The target is the TnpV protein from Micrococcaceae, or possibly one domain of it. Its binding site is mostly helical, with adjoining loops, and mixes hydrophobic side chains with many acidic ones.

Target sequence: MNTYGKFAQEAWKTTAPAEYALIPDPVQWFEALGEEAAQRVGELMMELAGPDPAGEAYLEKVGRLNASKMQAEEIVRAEMLTPDPSVQQEPEEDEEESGVTQMLRVVEQINREDRAYWDEVARQEAEQD

The binder is a 116-residue nanobody (VHH) that starts as: EVQLVESGGGLVQAGGSLRLSCAASGSISSATAVGWYRQAPGKQRVVVASIFRGGSTYYSNSVKGRFTISRDNAKNTVYLQMNSLKPEDTAVYYCWLLATGPRFYWGQGTQVTVSS

This is the structural model for those sequences.
Amino acid sequence: MNTYGKFAQEAWKTTAPAEYALIPDPVQWFEALGEEAAQRVGELMMELAGPDPAGEAYLEKVGRLNASKMQAEEIVRAEMLTPDPSVQQEPEEDEEESGVTQMLRVVEQINREDRAYWDEVARQEAEQD
Amino acid sequence: EVQLVESGGGLVQAGGSLRLSCAASGSISSATAVGWYRQAPGKQRVVVASIFRGGSTYYSNSVKGRFTISRDNAKNTVYLQMNSLKPEDTAVYYCWLLATGPRFYWGQGTQVTVSS
Repeated sequence: MNTYGKFAQEAWKTTAPAEYALIPDPVQWFEALGEEAAQRVGELMMELAGPDPAGEAYLEKVGRLNASKMQAEEIVRAEMLTPDPSVQQEPEEDEEESGVTQMLRVVEQINREDRAYWDEVARQEAEQD
Repeated sequence: EVQLVESGGGLVQAGGSLRLSCAASGSISSATAVGWYRQAPGKQRVVVASIFRGGSTYYSNSVKGRFTISRDNAKNTVYLQMNSLKPEDTAVYYCWLLATGPRFYWGQGTQVTVSS
């Protein structure tokens, strides 16, 4: 498990123990999260560093890339790896009916698509026989 | 604020298949992870499958090889294809989403019952 996965696992144990308890194989799960974090750090590092400046010396490039990596790591730790213990679940929407109505339409579409999916599976099975 | 609604549960014979769907009211493309957990009667809640933003997946050992998680970012929907179902898979299945922050959201659940 990489350092991002180890960091996240310890942060979750400490600050989100109820969510941590949901994971039956935490080593495997946090190993996957750590790999996602490493990929994200690599992407952000390249974005933050930008193209190489003209005439850049080797040590200048090393310093710039290290600074970009440190900045990317701070973003990734904050966005992906550190649970927010102050998360609240209060419903604030006076317009819940419009959101609920949209959700119900999506659910109806999913149900229609699921029915069509299973109808297609049954048709294909009948054709194969 | 994200709301999650599960569908596709039901009664199925052992060896059968079901496809669960989870509609999200917010964008799932920016979520760190989305997934499913289940709770069987008298048991603790356990994560069975997760899919991360970059596409990597996690499956618990009890479902690996039989369940497949997927998502459709354009529809803000997460799917769980459940094959080769066993009576031990009988549970309420809940969709969950790990937003940036990170923040957790969960749905109301859908019942899956596998008869012998």

Residues are numbered sequentially along each chain, not by an antibody scheme. All structures and changes in binding described here are computed, and none has been checked by experiment. The nanobody initially meets the target through its CDR2 and CDR3 loops and part of its framework. Each variant is made from, and compared with, the running best, which at first is the starting design.

What does T32I/A99T/T100Q do? In CDR1, T32 grazes target L33 and M80. In CDR3, A99 has no steady partner and T100 lightly touches target E79.

Result: Predicted affinity is about unchanged, and the starting design stays. The pose shifts and I32 packs against target M80, but T99 finds no steady contact and Q100 only brushes target E79 and M80.

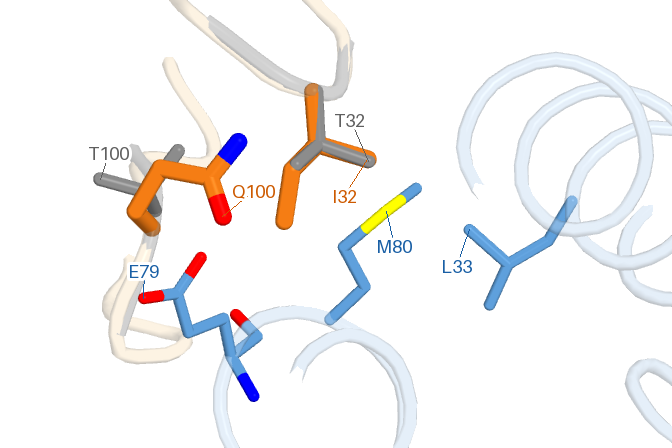
T32I/T100Q beside target L33, E79 and M80, with old side chains in gray, new ones in orange and target residues in blue. Throughout, dashed lines are the polar contacts of just the one model drawn; the description keeps to bonds found in a majority of the models.

How does T32I/T100P fare? It replaces the same threonines, T32 near target L33 and M80, and T100 near target E79.

Result: The pair gives a predicted gain and becomes the running best. I32 again rests on target M80, P100 hardly touches target E79, and binder P102 takes over from L98 against target W12. Proline may stiffen CDR3 in a useful shape, though neither substitution is tested alone.

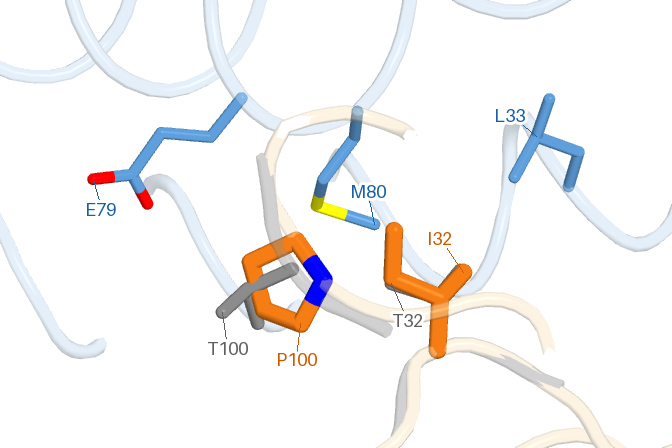
T32I/T100P with target L33, E79 and M80.

What follows from G54W in CDR2? The glycine has no side chain and hydrogen-bonds to target E36 through its backbone.

Result: The variant scores below the running best. W54 keeps the backbone bond and lies against target E36, Q39 and E43, while binder R53 trades its salt bridge with target E36 for a backbone hydrogen bond. These contacts do not clearly explain the loss.

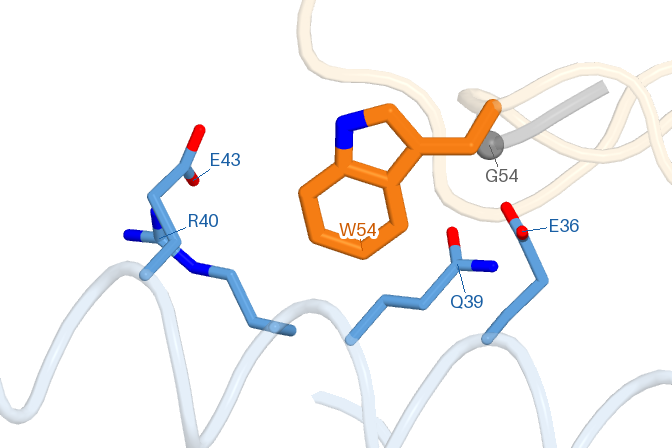
G54W with target E36, Q39, R40 and E43.

What is the effect of F52Y/G101A? F52 in CDR2 sits against target W29, A32, L33 and E36, and G101 in CDR3 shares a backbone-to-backbone hydrogen bond with target E79.

Result: Predicted affinity falls sharply, and no reliable pose emerges. A hydroxyl may fit poorly in the largely nonpolar patch around binder F52, or alanine may strain CDR3. The two effects cannot be separated.

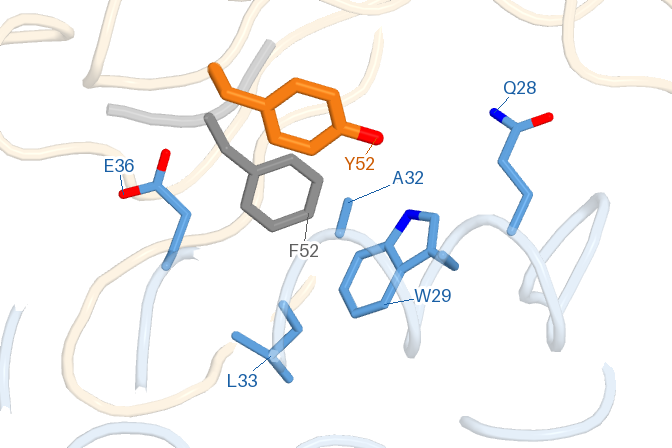
F52Y with target Q28, W29, A32, L33 and E36.

How does R103H compare? This CDR3 arginine makes only glancing contact with target N111.

Result: The substitution is computed to be unfavorable. The binder shifts, and H103 just reaches target V87. Neither side chain touches much, so the contacts leave the loss unexplained.

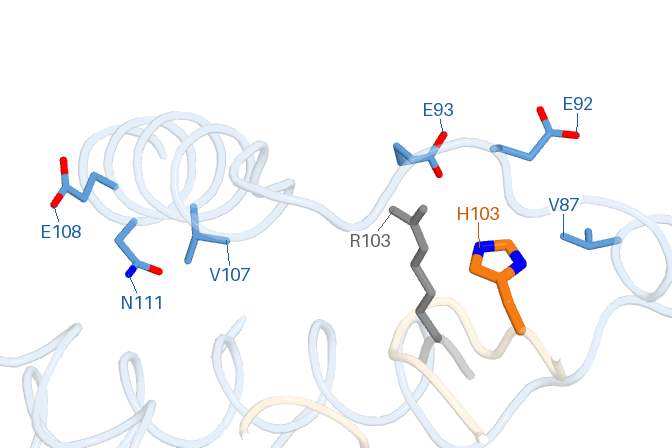
R103H with target V87, E92, E93, V107, E108 and N111.

What happens with F52S/Y58F/P102E? In CDR2, F52 covers target W29, A32, L33 and E36, and Y58 lies on target D25, Q28 and W29. P102 in CDR3 contacts target W12, M80, T82 and P83.

Result: There is a large predicted loss, and the binder cannot be placed with confidence. Serine and glutamate put polar groups into two mostly nonpolar contacts, a plausible cause, although no single substitution can be blamed.

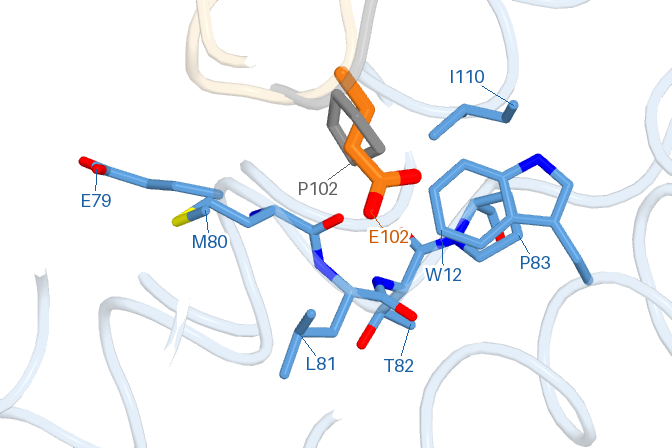
P102E with target W12, E79, M80, L81, T82, P83 and I110.

What about F52M/P102L, which keeps both positions hydrophobic? F52 faces the target helix from W29 to E36, and P102 nestles among target W12, M80, T82 and P83.

Result: This variant scores far below the running best and has no dependable pose. Hydrophobicity alone seems insufficient, and shape probably matters at one or both positions.

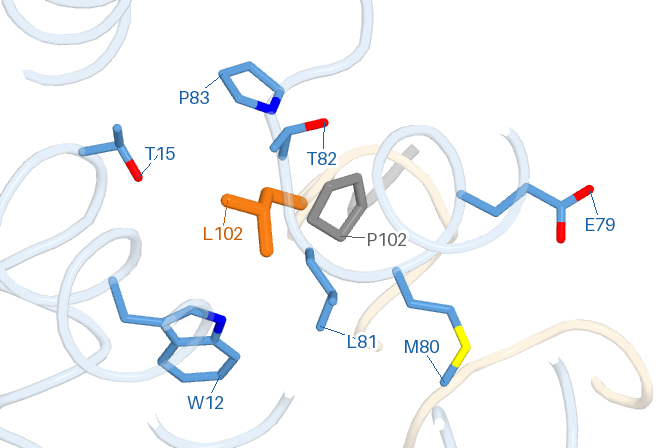
P102L with target W12, T15, E79, M80, L81, T82 and P83.

Where does F52I/F104W land? The F52 ring meets target W29, A32, L33 and E36, while F104 in CDR3 leans on target E19.

Result: The pair is predicted to be severely damaging, and the binding pose is uncertain. Branched isoleucine may be a poor stand-in for a flat ring, though the bulkier W104 could also contribute.

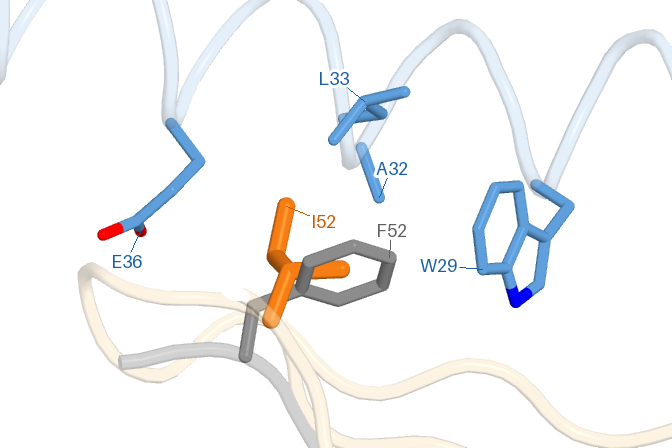
F52I with target W29, A32, L33 and E36.

What does the charge reversal R53E do? R53 in CDR2 forms salt bridges with target E36 and E43, but also lies near the positive target R40.

Result: Predicted affinity falls steeply. Both salt bridges disappear, and E53 sits close to the like charge of target E36. This stretch of helix is acidic on balance and probably repels another carboxylate.

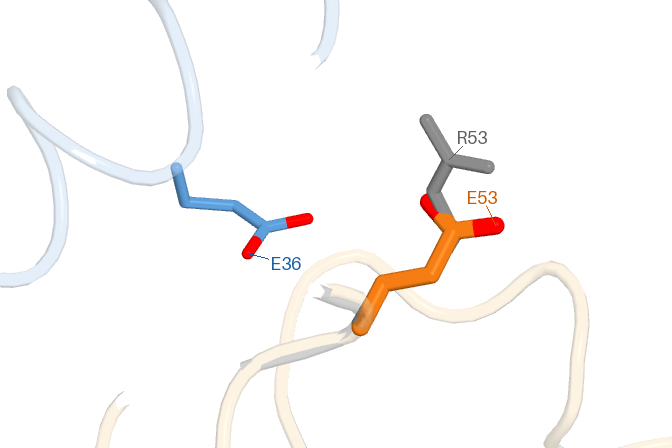
R53E with target E36.

Does S56T change anything? S56 in CDR2 only skims target A32.

Result: It is predicted to be tolerated, with no clear gain, and is not carried forward. T56 packs against target A32, and binder Y58 gains a hydrogen bond to target D25. These additions apparently count for little.

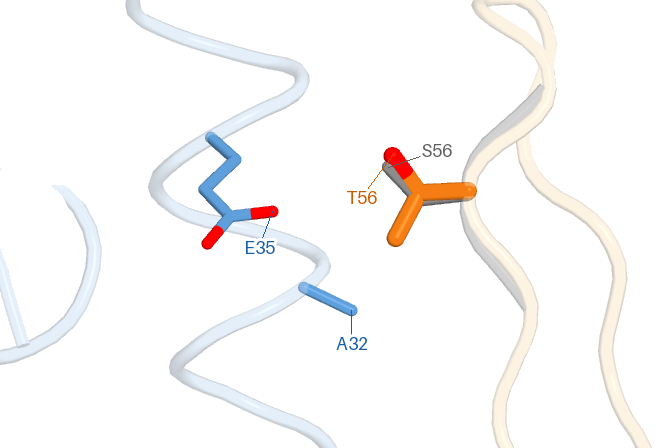
S56T with target A32 and E35.

How does G54R fare? It puts a long, positive side chain where glycine offers only its backbone bond to target E36.

Result: The variant scores about level with the running best, which stays. R54 retains that bond, lies along target E36 and Q39, and forms a salt bridge with target E43. Binder L98 regains target W12, but binder R53 loses its bridge to target E36, so the changes may cancel.

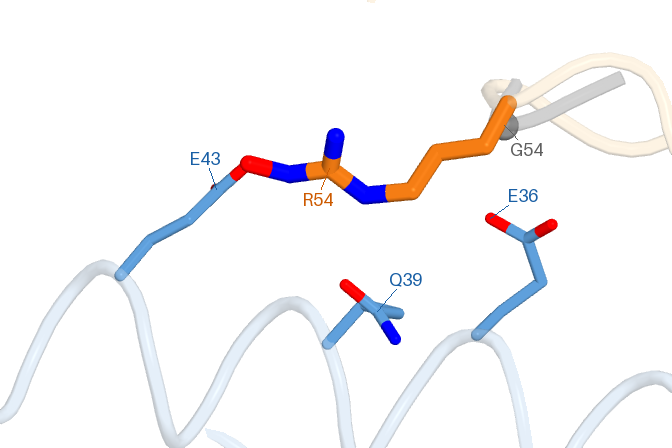
G54R with target E36, Q39 and E43.

And what of G54Y? The same glycine, bonded through its backbone to target E36, now gives way to a ring bearing a hydroxyl.

Result: Predicted affinity rises, and Y54 joins the running best. It keeps the backbone bond, packs along target E36, Q39, R40 and E43, and hydrogen-bonds to that E43. Binder R53 and S56 gain hydrogen bonds to target E36, although the R53 salt bridge to it is lost. Tyrosine may match this helix better than tryptophan or arginine by combining a modest ring with a polar tip.

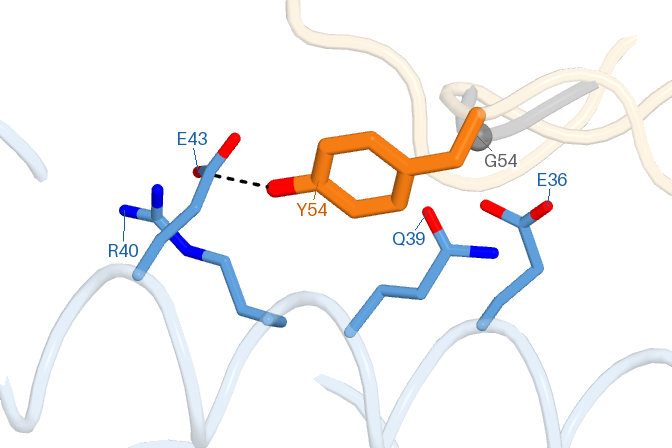
G54Y with target E36, Q39, R40 and E43.

What comes of Y58N? This CDR2 tyrosine rests on target D25, Q28 and W29, and hydrogen-bonds to both the backbone and side chain of that D25.

Result: The substitution is computed to be favorable and is kept. N58 packs only against target W29, and binder S56 and N61 lose hydrogen bonds. In the shifted pose, however, framework Y37 and R45 reach target P91. The smaller residue may let the nanobody settle differently, since local contacts alone do not explain the gain.

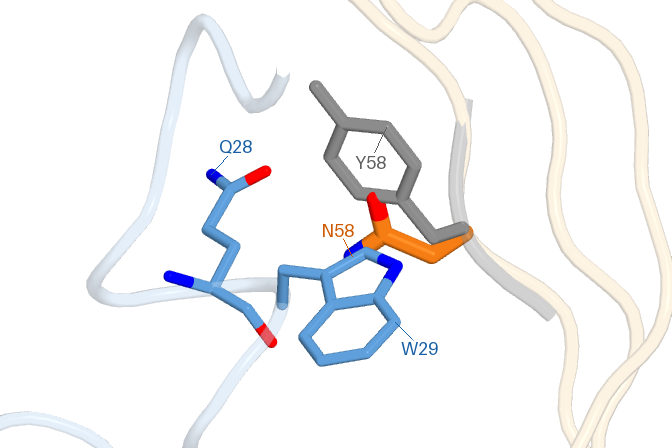
Y58N with target Q28 and W29.

How does Y54R/L98M compare? Y54 spans target E36, Q39, R40 and E43, hydrogen-bonding to both glutamates, while L98 in CDR3 scarcely reaches target W12 and W29.

Result: The outcome is a predicted loss. M98 now packs against both tryptophans, and R54 contacts target E36 and hydrogen-bonds to target Q39. But position 54 gives up target R40 and E43, and the framework leaves target P91. Losing tyrosine is a plausible cause, given the earlier single substitutions, though L98M is not isolated.

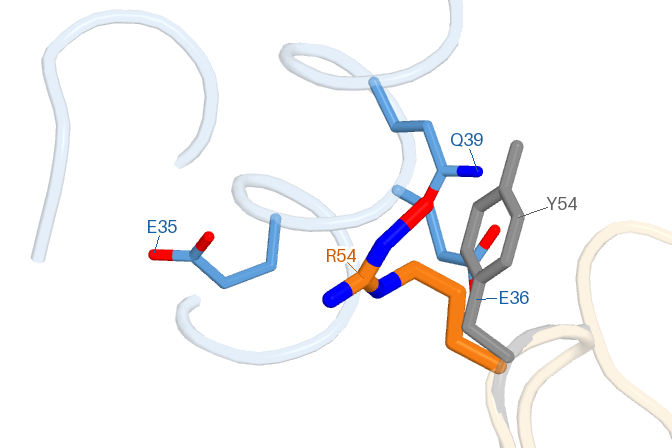
Y54R with target E35, E36 and Q39.

What is the effect of S56R/P102V/F104N? S56 hydrogen-bonds to target E36, P102 contacts target W12, E79, M80, T82 and P83, and F104 lies on target W12 and E19.

Result: The combination is predicted to be advantageous, and all three substitutions are carried forward. R56 packs along target E35 and E36, with a salt bridge to the latter and a hydrogen bond to target Q39. V102 keeps most of proline's contacts, and N104 hydrogen-bonds to target E19. The framework also moves, with Y37 and Q44 meeting target L22. Better pairing with the acidic surface may underlie the gain, but the credit belongs to the set.

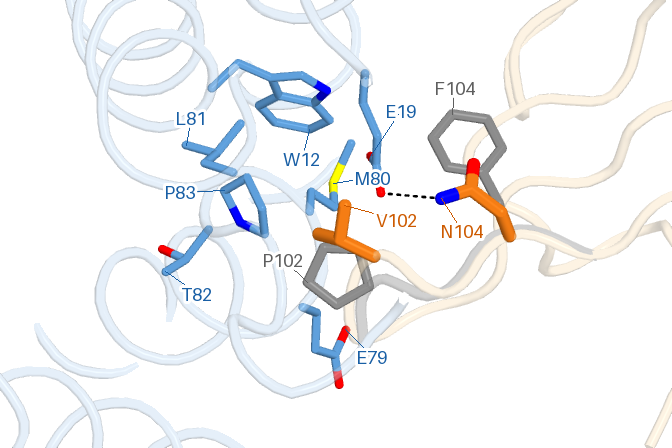
P102V/F104N with target W12, E19, E79, M80, L81, T82 and P83.

What happens with I32T/F52Y/V102D? I32 touches target M80, F52 covers target W29, A32, L33 and E36, and V102 sits among target W12, M80, T82 and P83.

Result: The variant scores far below the running best, with no trustworthy pose. All three substitutions add polarity at nonpolar contacts, and burying a charged aspartate could be especially costly. Their separate shares are unknown.

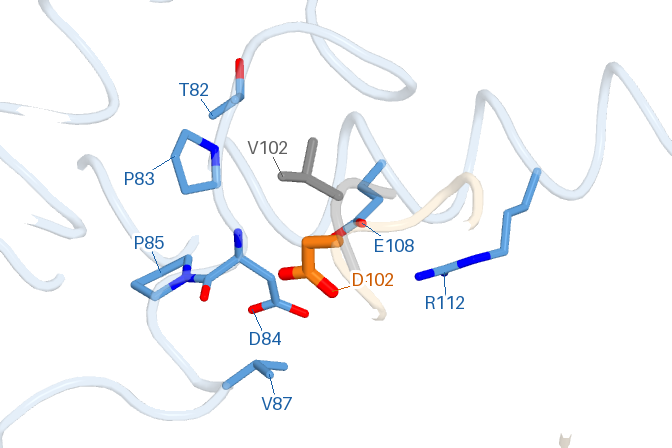
V102D with target T82, P83, D84, P85, V87, E108 and R112.

Where does Y54S/R56S/G101K land? Y54 lies along the target helix from E36 to E43, R56 engages target E35, E36 and Q39, and G101 bonds to the backbone of target E79.

Result: Predicted affinity falls. S54 hydrogen-bonds to target E36, which S56 merely grazes. K101 keeps the backbone bond and packs against target E79, but comes near the positive target R115. Reduced CDR2 packing, the missing salt bridge and charge repulsion may each contribute.

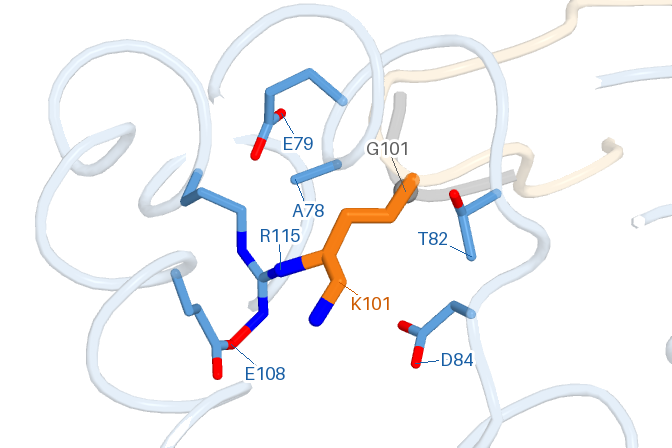
G101K with target A78, E79, T82, D84, E108 and R115.

What does S50P do? This CDR2 serine forms a hydrogen bond with target W29.

Result: The substitution is predicted to be damaging. P50 makes only faint contact with target W29, and binder N58 slides from that tryptophan to target Q28. Proline cannot replace serine's hydrogen bond and may also distort the backbone.

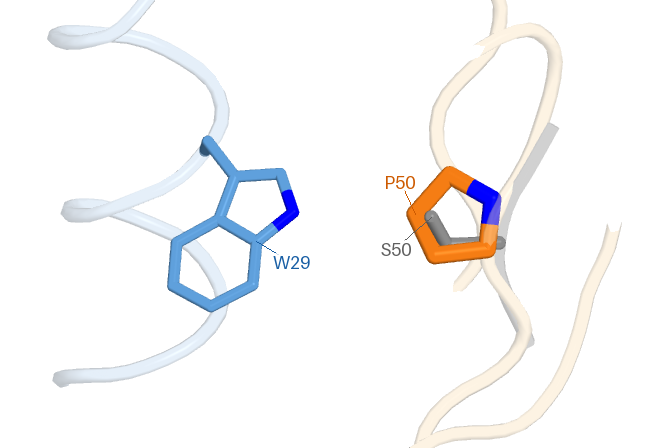
S50P with target W29.

The best design overall is T32I/G54Y/S56R/Y58N/T100P/P102V/F104N. It scores far above the starting design, and its interface is predicted with confidence.

Final sequence: EVQLVESGGGLVQAGGSLRLSCAASGSISSAIAVGWYRQAPGKQRVVVASIFRYGRTNYSNSVKGRFTISRDNAKNTVYLQMNSLKPEDTAVYYCWLLAPGVRNYWGQGTQVTVSS

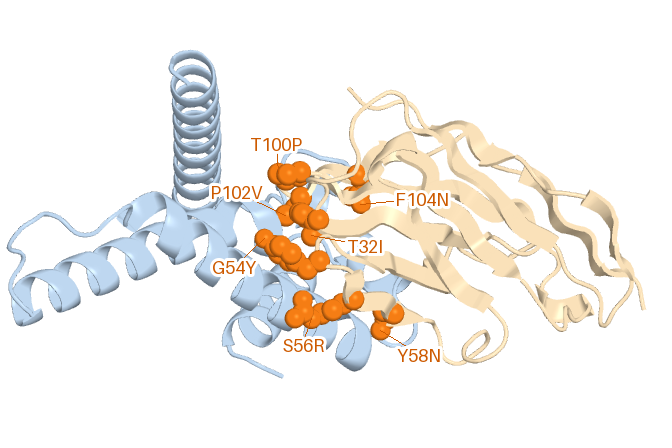
The whole final complex, with the target in pale blue, the binder in pale orange and side chains that differ from the start as orange spheres.

Against this target, the predictions favor a CDR2 that follows the helix from target W29 to E43. Binder F52 covers the nonpolar part, flanked by S50, which hydrogen-bonds to target W29, and by asparagine in preference to tyrosine at 58. The acidic part suits arginine at binder position 53, tyrosine at 54 and, as part of a combined change, arginine at 56.

Elsewhere, the favored binder places compact hydrophobic residues at 32 and 102, with isoleucine against target M80 and valine or proline among target W12, M80, T82 and P83. It has P100 beside G101, whose backbone bonds to target E79, and a polar N104 facing target E19. These preferences all rest on combined substitutions. The framework adds contacts around target L22 to D25, though it is never varied.

The predictions argue against glutamate at binder position 53, tryptophan at 54, proline at 50 and histidine at 103. Every variant that replaces F52 or puts an acid at 102 shows a large predicted loss, always alongside other substitutions, so the safest reading is to keep the phenylalanine and leave position 102 small and nonpolar.